Side-chain substitutions in a minibinder against acyl carrier protein

The target was an acyl carrier protein from Bacillota: MEIKEKIREILVNTIEGLKGKNLKYDEQLITTGYIDSYEIIQLMEVFENEFFVKIDIEKISLSNFETIDAMSTLILEMKGESHE

The starting design was a 94-residue minibinder: MSKSKLKRQFKLLVNILAESDDEEIQKLLKQLIESFKKKDKDGVIEVLEKLVEAYREKGEDPVANFLRDFLERLTDKEDYKEIIAVLHEEDFEQ

Here is the predicted structure of the unmutated complex.
């Protein structure tokens, strides 16, 4: 399963307010209020478990969770750090 | 909320505030940390309310909402106890 499709599936299954939505990869999720700060922290844990990465909190900003595109970039960066 | 998640939420909040070039926000961040060290709940709440207003004036609503979410957790007595315990634990290790 492609990383962005897996992220979308996680979002709609984890975030109650997103259940049943057909999210575009560039749809803004934080600016719209679709996800809140508590849900961002929850998503970090889910992403760590699902993608086998460790998310470095020192490198995180709100923009990392604004869109599926941004989340995909974050996960790939965390994977790249693990491979090096 | 677990202690691990509360630590992450607090650290994310500090990271966001520390990145600001705004002198008012840097002053409020110092006051926030000092109020936590003194275990001054009313001081923490007051500073967080000022931070929410400052970010809303700047038009940075997502940051203001993040701060308000944390503020709401502090007004819950059980969540406040967990936050203070987490911060107290780190103070002893530093």
């Amino acid at each position: 399963m492609e990383i962005k499709e897996k992220i979308r599936e996680i979002l709609v299954n984890t975030i109650e307010g997103l259940k049943g939505k057909n999210l575009k990869y560039d749809e803004q999720l934080i600016t719209t209020g679709y996800i809140d700060s508590y849900e961002i922290i929850q998503l970090m844990e889910v992403f760590e478990n699902e993608f086998f990465v460790k998310i470095d909190i020192e490198k995180i900003s709100l923009s990392n969770f604004e869109t599926i595109d941004a989340m995909s970039t974050l996960i790939l960066e965390m994977k790249g750090e693990s491979h090096e | 909320m677990s202690k691990s998640k509360l630590k992450r939420q607090f650290k994310l909040l500090v990271n966001i505030l520390a990145e600001s070039d705004d002198e008012e926000i840097q002053k409020l961040l110092k006051q926030l940390i000092e109020s936590f060290k003194k275990k001054d709940k009313d001081g923490v709440i007051e500073v967080l309310e000022k931070l929410v207003e400052a970010y809303r004036e700047k038009g940075e609503d997502p940051v203001a909402n993040f701060l308000r979410d944390f503020l709401e957790r502090l007004t819950d007595k059980e969540d406040y106890k967990e936050i203070i315990a987490v911060l107290h634990e780190e103070d002893f290790e530093q």

The site on the target combined a largely hydrophobic surface, including Ile30, Tyr38, Ile40, Ile41, Met44, Ile57, Ile60 and Leu62, with the acidic residues Asp36, Glu45, Glu48 and Glu58. The binder faced it mainly with helices 1 and 4. Every structure and binding outcome described here was computed, and none was measured. Each trial was built on and compared with the working design, the best one found up to that point.

Trial 1. The Asn15His variant of the binder was predicted to keep about the same affinity. In helix 1, Asn15 had hydrogen-bonded to the backbone of target Ile57. Histidine instead bonded to the backbone of target Ile60 and packed against Glu58. One backbone bond apparently compensated for the other, and the working design kept asparagine.

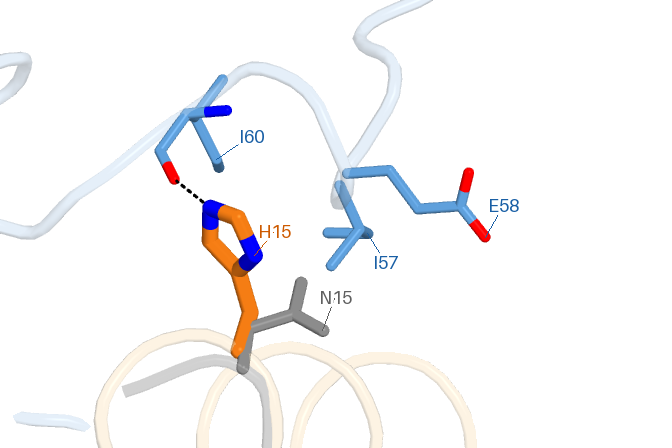
Asn15His near target Ile57, Glu58 and Ile60, with the old side chain gray, the new one orange and target residues blue. Only one of the repeated predictions is pictured each time, with dashes for its possible hydrogen bonds; the text goes by what most predictions agree on, which may be fewer bonds.

Trial 2. With Arg8Glu and Asp69Ser, the modelled grip on the target was looser than before. Arg8, in helix 1, had packed on target Ile41, formed a salt bridge with Glu48 and hydrogen-bonded to the Ile55 backbone. Asp69, in helix 4, had bonded to the backbone of target Ser37 while lying near the like-charged Asp36. The variant could not be placed reliably on the target. A glutamate facing target Glu48 was a plausible cause, but the two substitutions were not separated, and neither was kept.

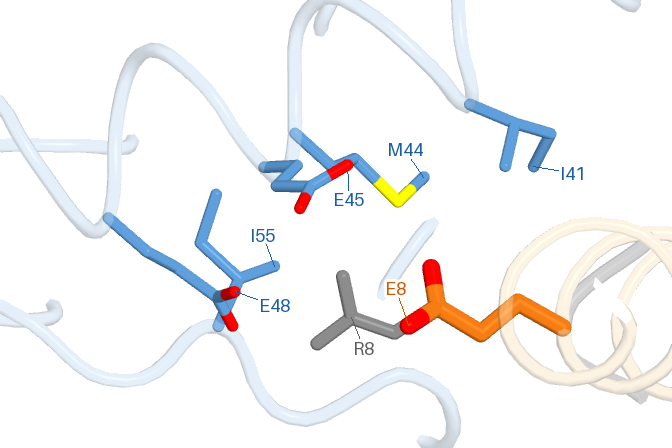
Arg8Glu, laid onto the earlier design's pose, with target Ile41, Met44, Glu45, Glu48 and Ile55.

Trial 3. For mutant Ile16Leu, predicted target binding was diminished. Both side chains packed from helix 1 against target Leu62, and the variant even added a salt bridge from binder Lys11 to target Glu58 and packing of binder Leu12 on target Ser61. The contacts did not explain the loss, and isoleucine stayed.

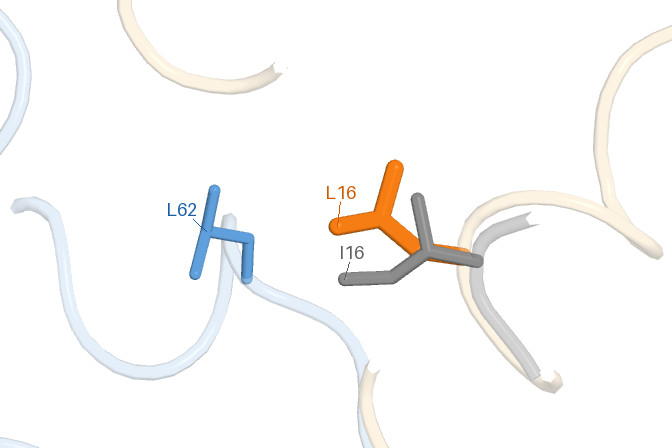
Ile16Leu beside target Leu62.

Trial 4. The Ile16Asn variant was predicted to lose affinity. Asparagine still touched target Leu62, and the same two additional contacts appeared, while binder Arg8 gained packing on target Ile57 but lost its bond to the Ile55 backbone. Since both a hydrophobic and a polar replacement fell short, the beta-branched shape of isoleucine may have mattered. It was retained.

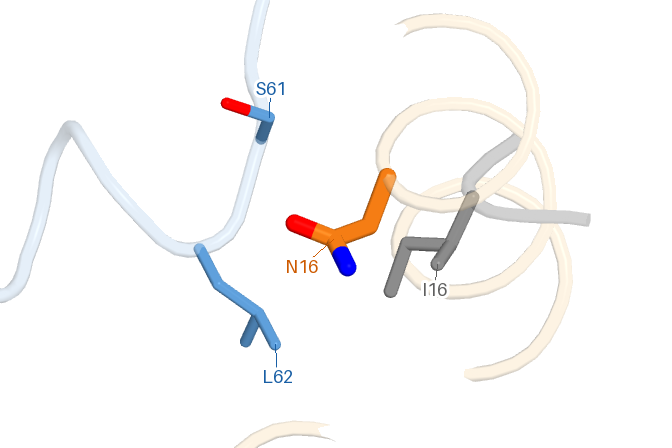
Ile16Asn beside target Ser61 and Leu62.

Trial 5. With Arg8Lys and Arg73Gln, the computed grip was looser than before. No dependable binding arrangement emerged. Lysine preserved the charge at position 8 but lacked the guanidinium group, which can hydrogen-bond to several partners at once. Glutamine shortened a helix 4 side chain that had rested on target Tyr38. Either could have been responsible, and both arginines stayed.

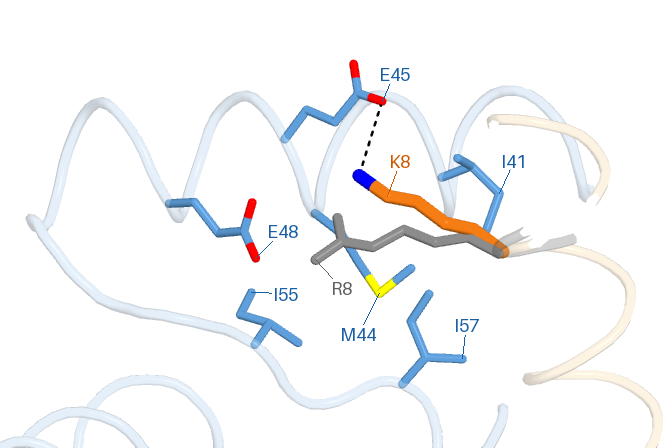
Arg8Lys with target Ile41, Met44, Glu45, Glu48, Ile55 and Ile57.

Trial 6. For mutant Asn15Lys, predicted target binding was roughly preserved. Lysine packed on target Ile57 and Glu58 and, like histidine, moved the backbone hydrogen bond from Ile57 to Ile60. Its positive charge yielded no salt bridge with target Glu58, and the working design was unchanged.

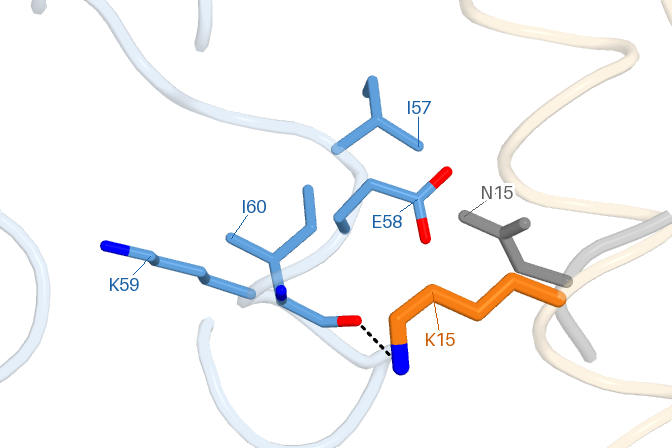
Asn15Lys near target Ile57, Glu58, Lys59 and Ile60.

Trial 7. The Lys5Arg variant was predicted to gain affinity. Lys5, in helix 1, had packed on target Ile41 and formed a salt bridge with Glu45. Arginine did both and also packed against Glu45, which may have improved the fit. Elsewhere, binder Arg8, Lys11 and Leu12 gained contacts with target Ile57, Glu58 and Ser61, respectively, while binder Phe66 left target Leu62. Arg5 entered the working design.

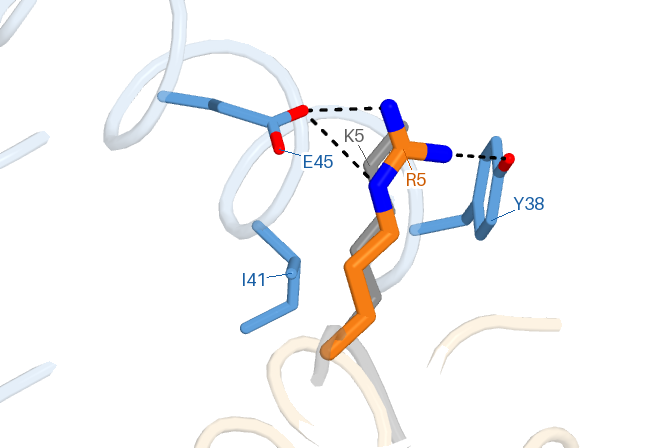
Lys5Arg with target Tyr38, Ile41 and Glu45.

Trial 8. The Pro62Phe variant's modelled grip was tighter than before. In helix 4, proline had reached only target Ile30, whereas the phenyl ring lay against target Ile30, Asp36, Ser37, Ile40 and Leu62. Filling this partly hydrophobic hollow probably outweighed two losses: the bond from binder Asp69 to target Ser37 and the packing of binder Arg73 on target Tyr38. Phe62 was carried forward.

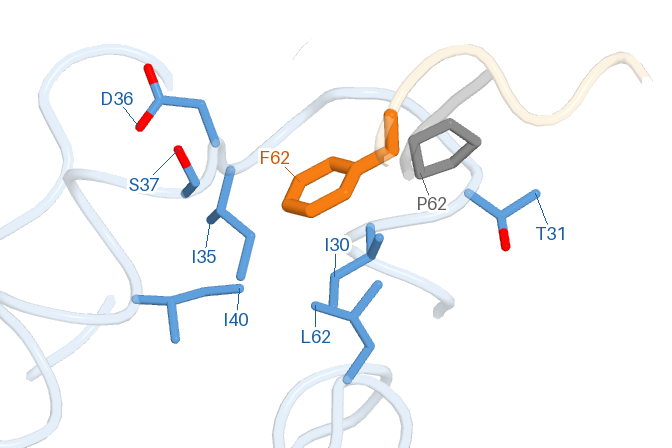
Pro62Phe among target Ile30, Thr31, Ile35, Asp36, Ser37, Ile40 and Leu62.

Trial 9. For the double mutant Asn15Val and Phe62Met, predicted target binding was greatly diminished. Binder Asn15 had by now been bonding to the backbones of both target Ile57 and Ile60; valine, with no polar side-chain group, merely packed on Glu58. Methionine kept target Ile30 and Leu62 but exchanged Asp36, Ser37 and Ile40 for Ser63 and Glu66. New contacts from binder Gln9, Asn65 and Phe66 evidently did not compensate. The loss could not be assigned to one substitution, and both were dropped.

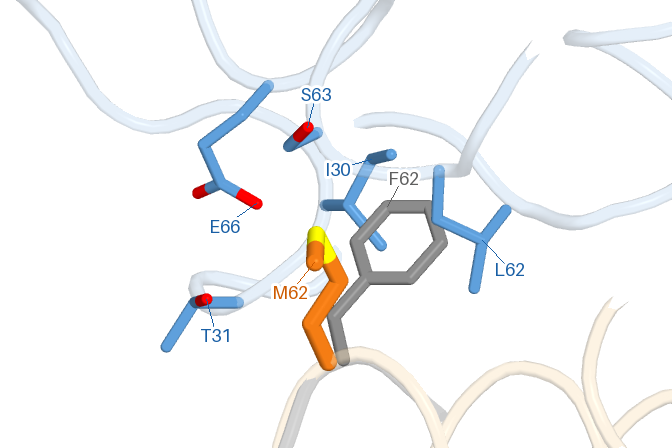
Phe62Met, with the old binder laid onto the new pose, near target Ile30, Thr31, Leu62, Ser63 and Glu66.

Trial 10. The variant carrying Gln9Leu and Asp61Lys was predicted to gain affinity. Gln9, in helix 1, had only grazed target Tyr38 and Ile41, while leucine settled against both and against Ser37. Position 61, in helix 4, made no lasting target contact with either residue. Better hydrophobic packing was the visible explanation, although lysine could also have helped at a distance from this acidic surface. Both joined the working design.

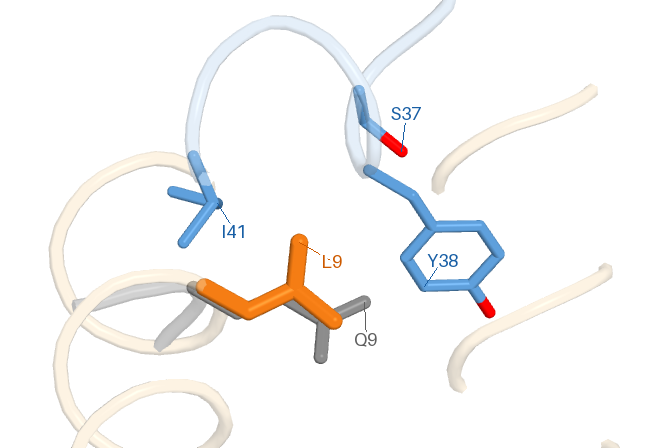
Gln9Leu against target Ser37, Tyr38 and Ile41.

Trial 11. The Phe62Glu variant's computed grip was far looser than before. Glutamate still touched target Ile30 and Leu62, but it lost Asp36, Ser37 and Ile40 and brought a negative charge close to target Glu66. Contacts shifted along helix 1 too, with binder Arg8, Lys11 and Asn15 each losing one despite gains by other residues. Poorer filling of the hollow and charge repulsion probably both contributed, and phenylalanine stayed.

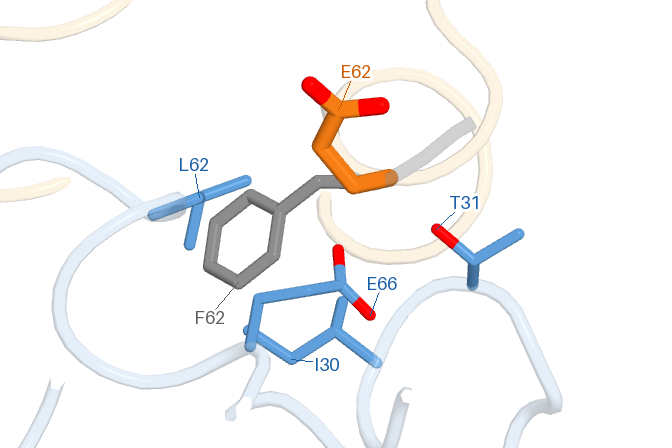
Phe62Glu, with the old binder laid onto the new pose, near target Ile30, Thr31, Leu62 and Glu66.

Trial 12. For mutant Glu23Pro, predicted target binding was essentially preserved. This helix 2 position had no persistent contact with the target before or after, which fitted the neutral result. The substitution was not adopted.

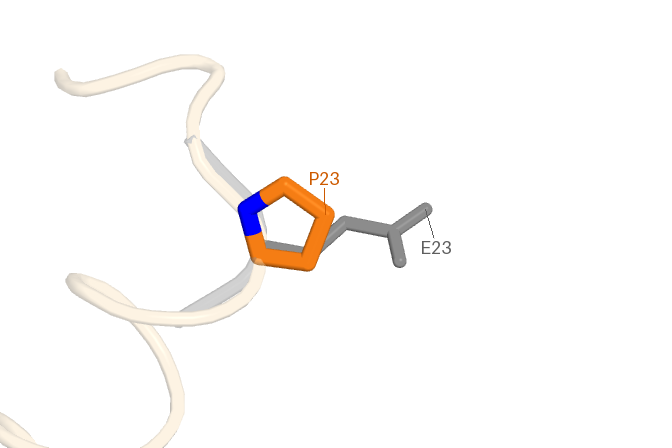
Glu23Pro, with no target residue close enough to be drawn.

Trial 13. The variant carrying Leu9Ser and Glu19Leu was predicted to lose much of its affinity. The small, polar serine gave up leucine's packing on target Ser37 and Tyr38 and scarcely reached Ile41. Position 19, in helix 1, only brushed target Ser61 either way, and the bridge from binder Lys11 to target Glu58 disappeared. The contacts pointed toward position 9, although it was not changed alone. Neither substitution was kept.

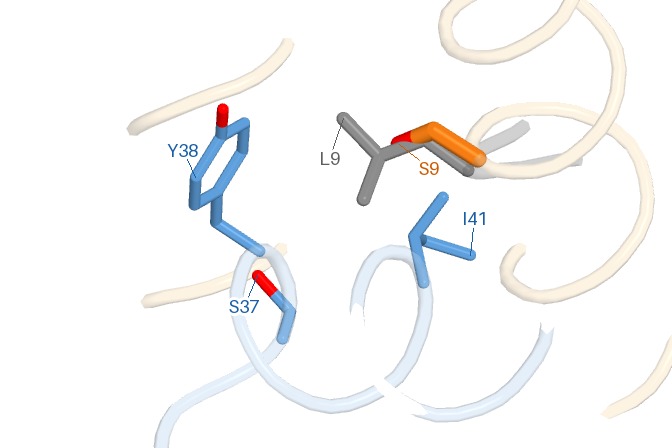
Leu9Ser with target Ser37, Tyr38 and Ile41.

Trial 14. With Phe62Glu and Leu74Met, the modelled grip was far looser than before. Of the ring's former partners, glutamate retained only target Leu62, and it again lay near target Glu66. Position 74, in helix 4, had no stable target contact with either side chain. Phe62Glu alone had produced a large drop, so it was probably sufficient here. The pair was set aside.

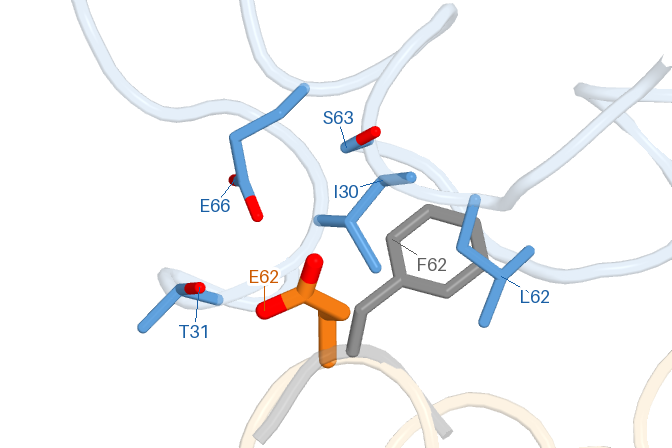
Phe62Glu, with the old binder laid onto the new pose, near target Ile30, Thr31, Leu62, Ser63 and Glu66.

Trial 15. For mutant Asn15His, made on the current working design, predicted target binding was diminished. Histidine packed on target Ile57 and Glu58 but kept only the Ile60 backbone bond, and binder Lys11 lost its salt bridge. The same substitution had been neutral in trial 1, when asparagine bonded only to Ile57. Asparagine now linked both backbone sites, so there was apparently more to lose, and it stayed.

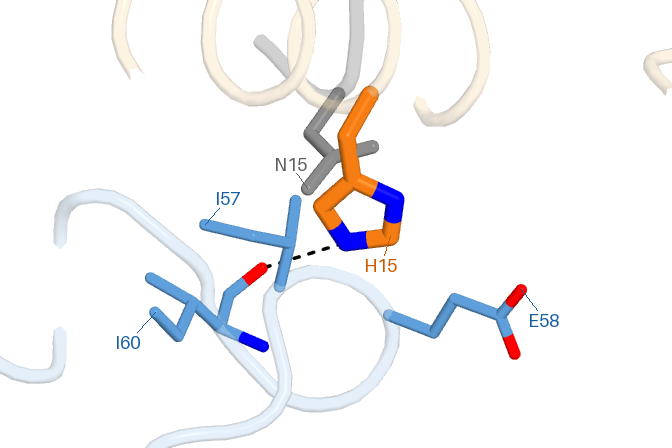
Asn15His near target Ile57, Glu58 and Ile60.

Trial 16. The variant carrying Asn15His and Asp69Ser was predicted to lose affinity. Histidine repeated its contacts from trial 15, and serine gave up the faint contact between binder Asp69 and target Tyr38. Binder Arg8 came off target Ile57, and Lys11 again lost its bridge. Removing an acid from the binder did not rescue the histidine variant, and neither substitution was retained.

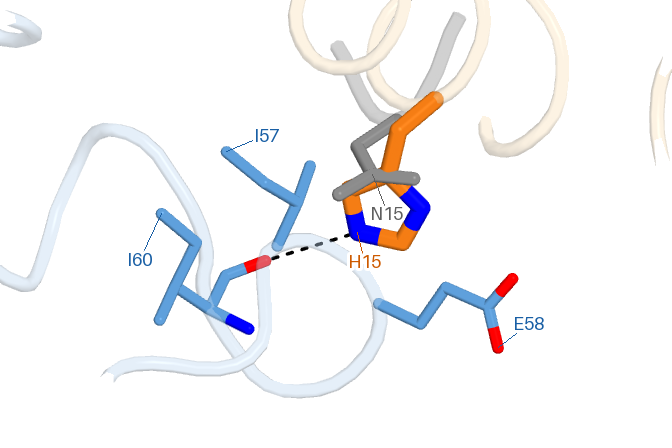
Asn15His, from the double variant, near target Ile57, Glu58 and Ile60.

Trial 17. The Leu12His variant's computed grip was far looser than before. Leu12, in helix 1, had packed on target Ile40, and with histidine the complex had no trustworthy predicted arrangement. A rigid, polar ring was probably a poor match for this hydrophobic part of the site. Leucine remained.

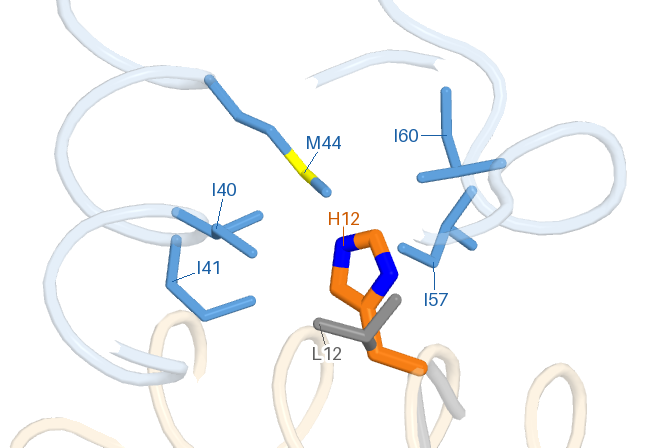
Leu12His, laid onto the earlier design's pose, among target Ile40, Ile41, Met44, Ile57 and Ile60.

Trial 18. For the double mutant Arg5Gln and Leu74Met, predicted target binding was enhanced. Glutamine kept arginine's packing on target Ile41 and Glu45 and replaced the salt bridge to Glu45 with a hydrogen bond. Met74, like leucine, had no lasting contact with the target. A positive charge at position 5 thus seemed dispensable, but the contacts did not explain the gain, and neither substitution was tested alone. Both were carried forward.

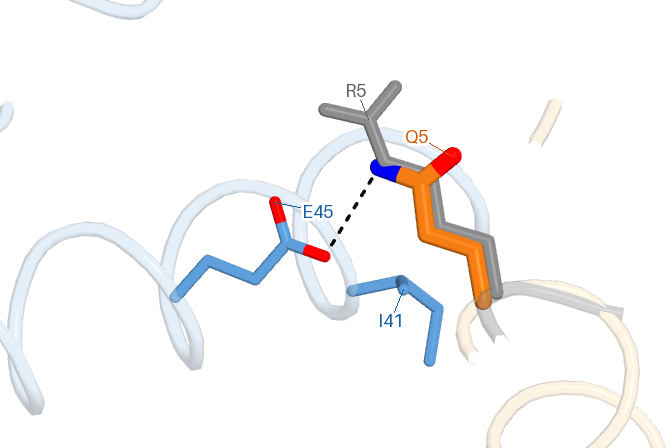
Arg5Gln with target Ile41 and Glu45.

Trial 19. The variant carrying Phe62Glu and Asp79Thr was predicted to lose affinity. Glutamate once more kept only target Ile30 and Leu62 of the ring's partners and sat near target Glu66. Thr79, in helix 5, made glancing contact with target Tyr38, and binder Met1 and Leu12 gained packing. The drop was smaller than in the earlier Phe62Glu trials, but the working design also differed, so threonine could not be credited. Both substitutions were dropped.

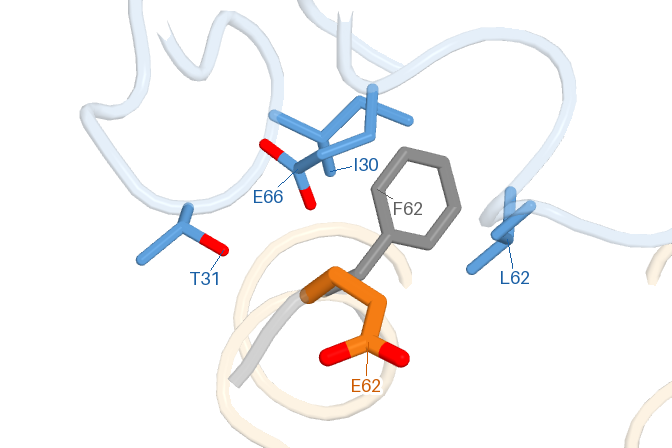
Phe62Glu, with the old binder laid onto the new pose, near target Ile30, Thr31, Leu62 and Glu66.

The best design overall came from trial 18 and differed from the start by Lys5Gln, Gln9Leu, Asp61Lys, Pro62Phe and Leu74Met. It was predicted to bind far better than the starting design, with a confidently modelled interface.

Its sequence was: MSKSQLKRLFKLLVNILAESDDEEIQKLLKQLIESFKKKDKDGVIEVLEKLVEAYREKGEKFVANFLRDFLERMTDKEDYKEIIAVLHEEDFEQ

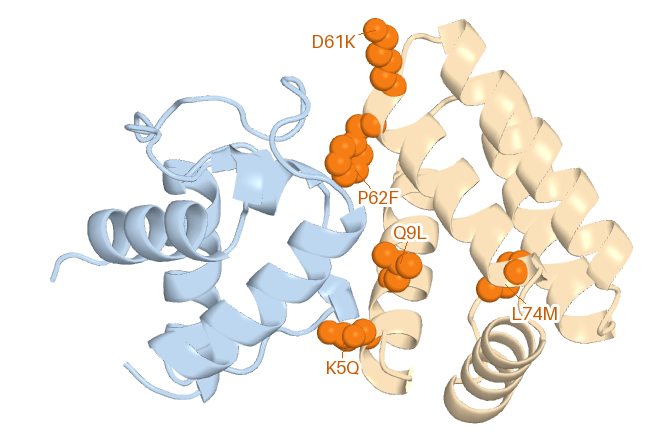
The final complex, with the target pale blue, the binder pale orange and side chains that differ from the start shown as orange spheres.

The predictions favored a binder that covered this target's hydrophobic surface with well-fitting side chains. That meant phenylalanine at binder position 62, between target Ile30, Ile40 and Leu62; leucine at 9, against target Tyr38 and Ile41; leucine at 12; and isoleucine at 16, against target Leu62. Around these, they favored precise polar contacts: binder Arg8 reaching target Glu48 and the Ile55 backbone, binder Asn15 linking the target Ile57 and Ile60 backbones, and a residue at 5 that both packed on and bonded to target Glu45, with or without a charge. The evidence for positions 8 and 9, and for glutamine at 5, came from paired substitutions and was less certain. The predictions argued against an acid at binder position 62, polar replacements at 9, 12 or 16, disturbing Arg8, and trading the paired backbone bonds of Asn15 for packing.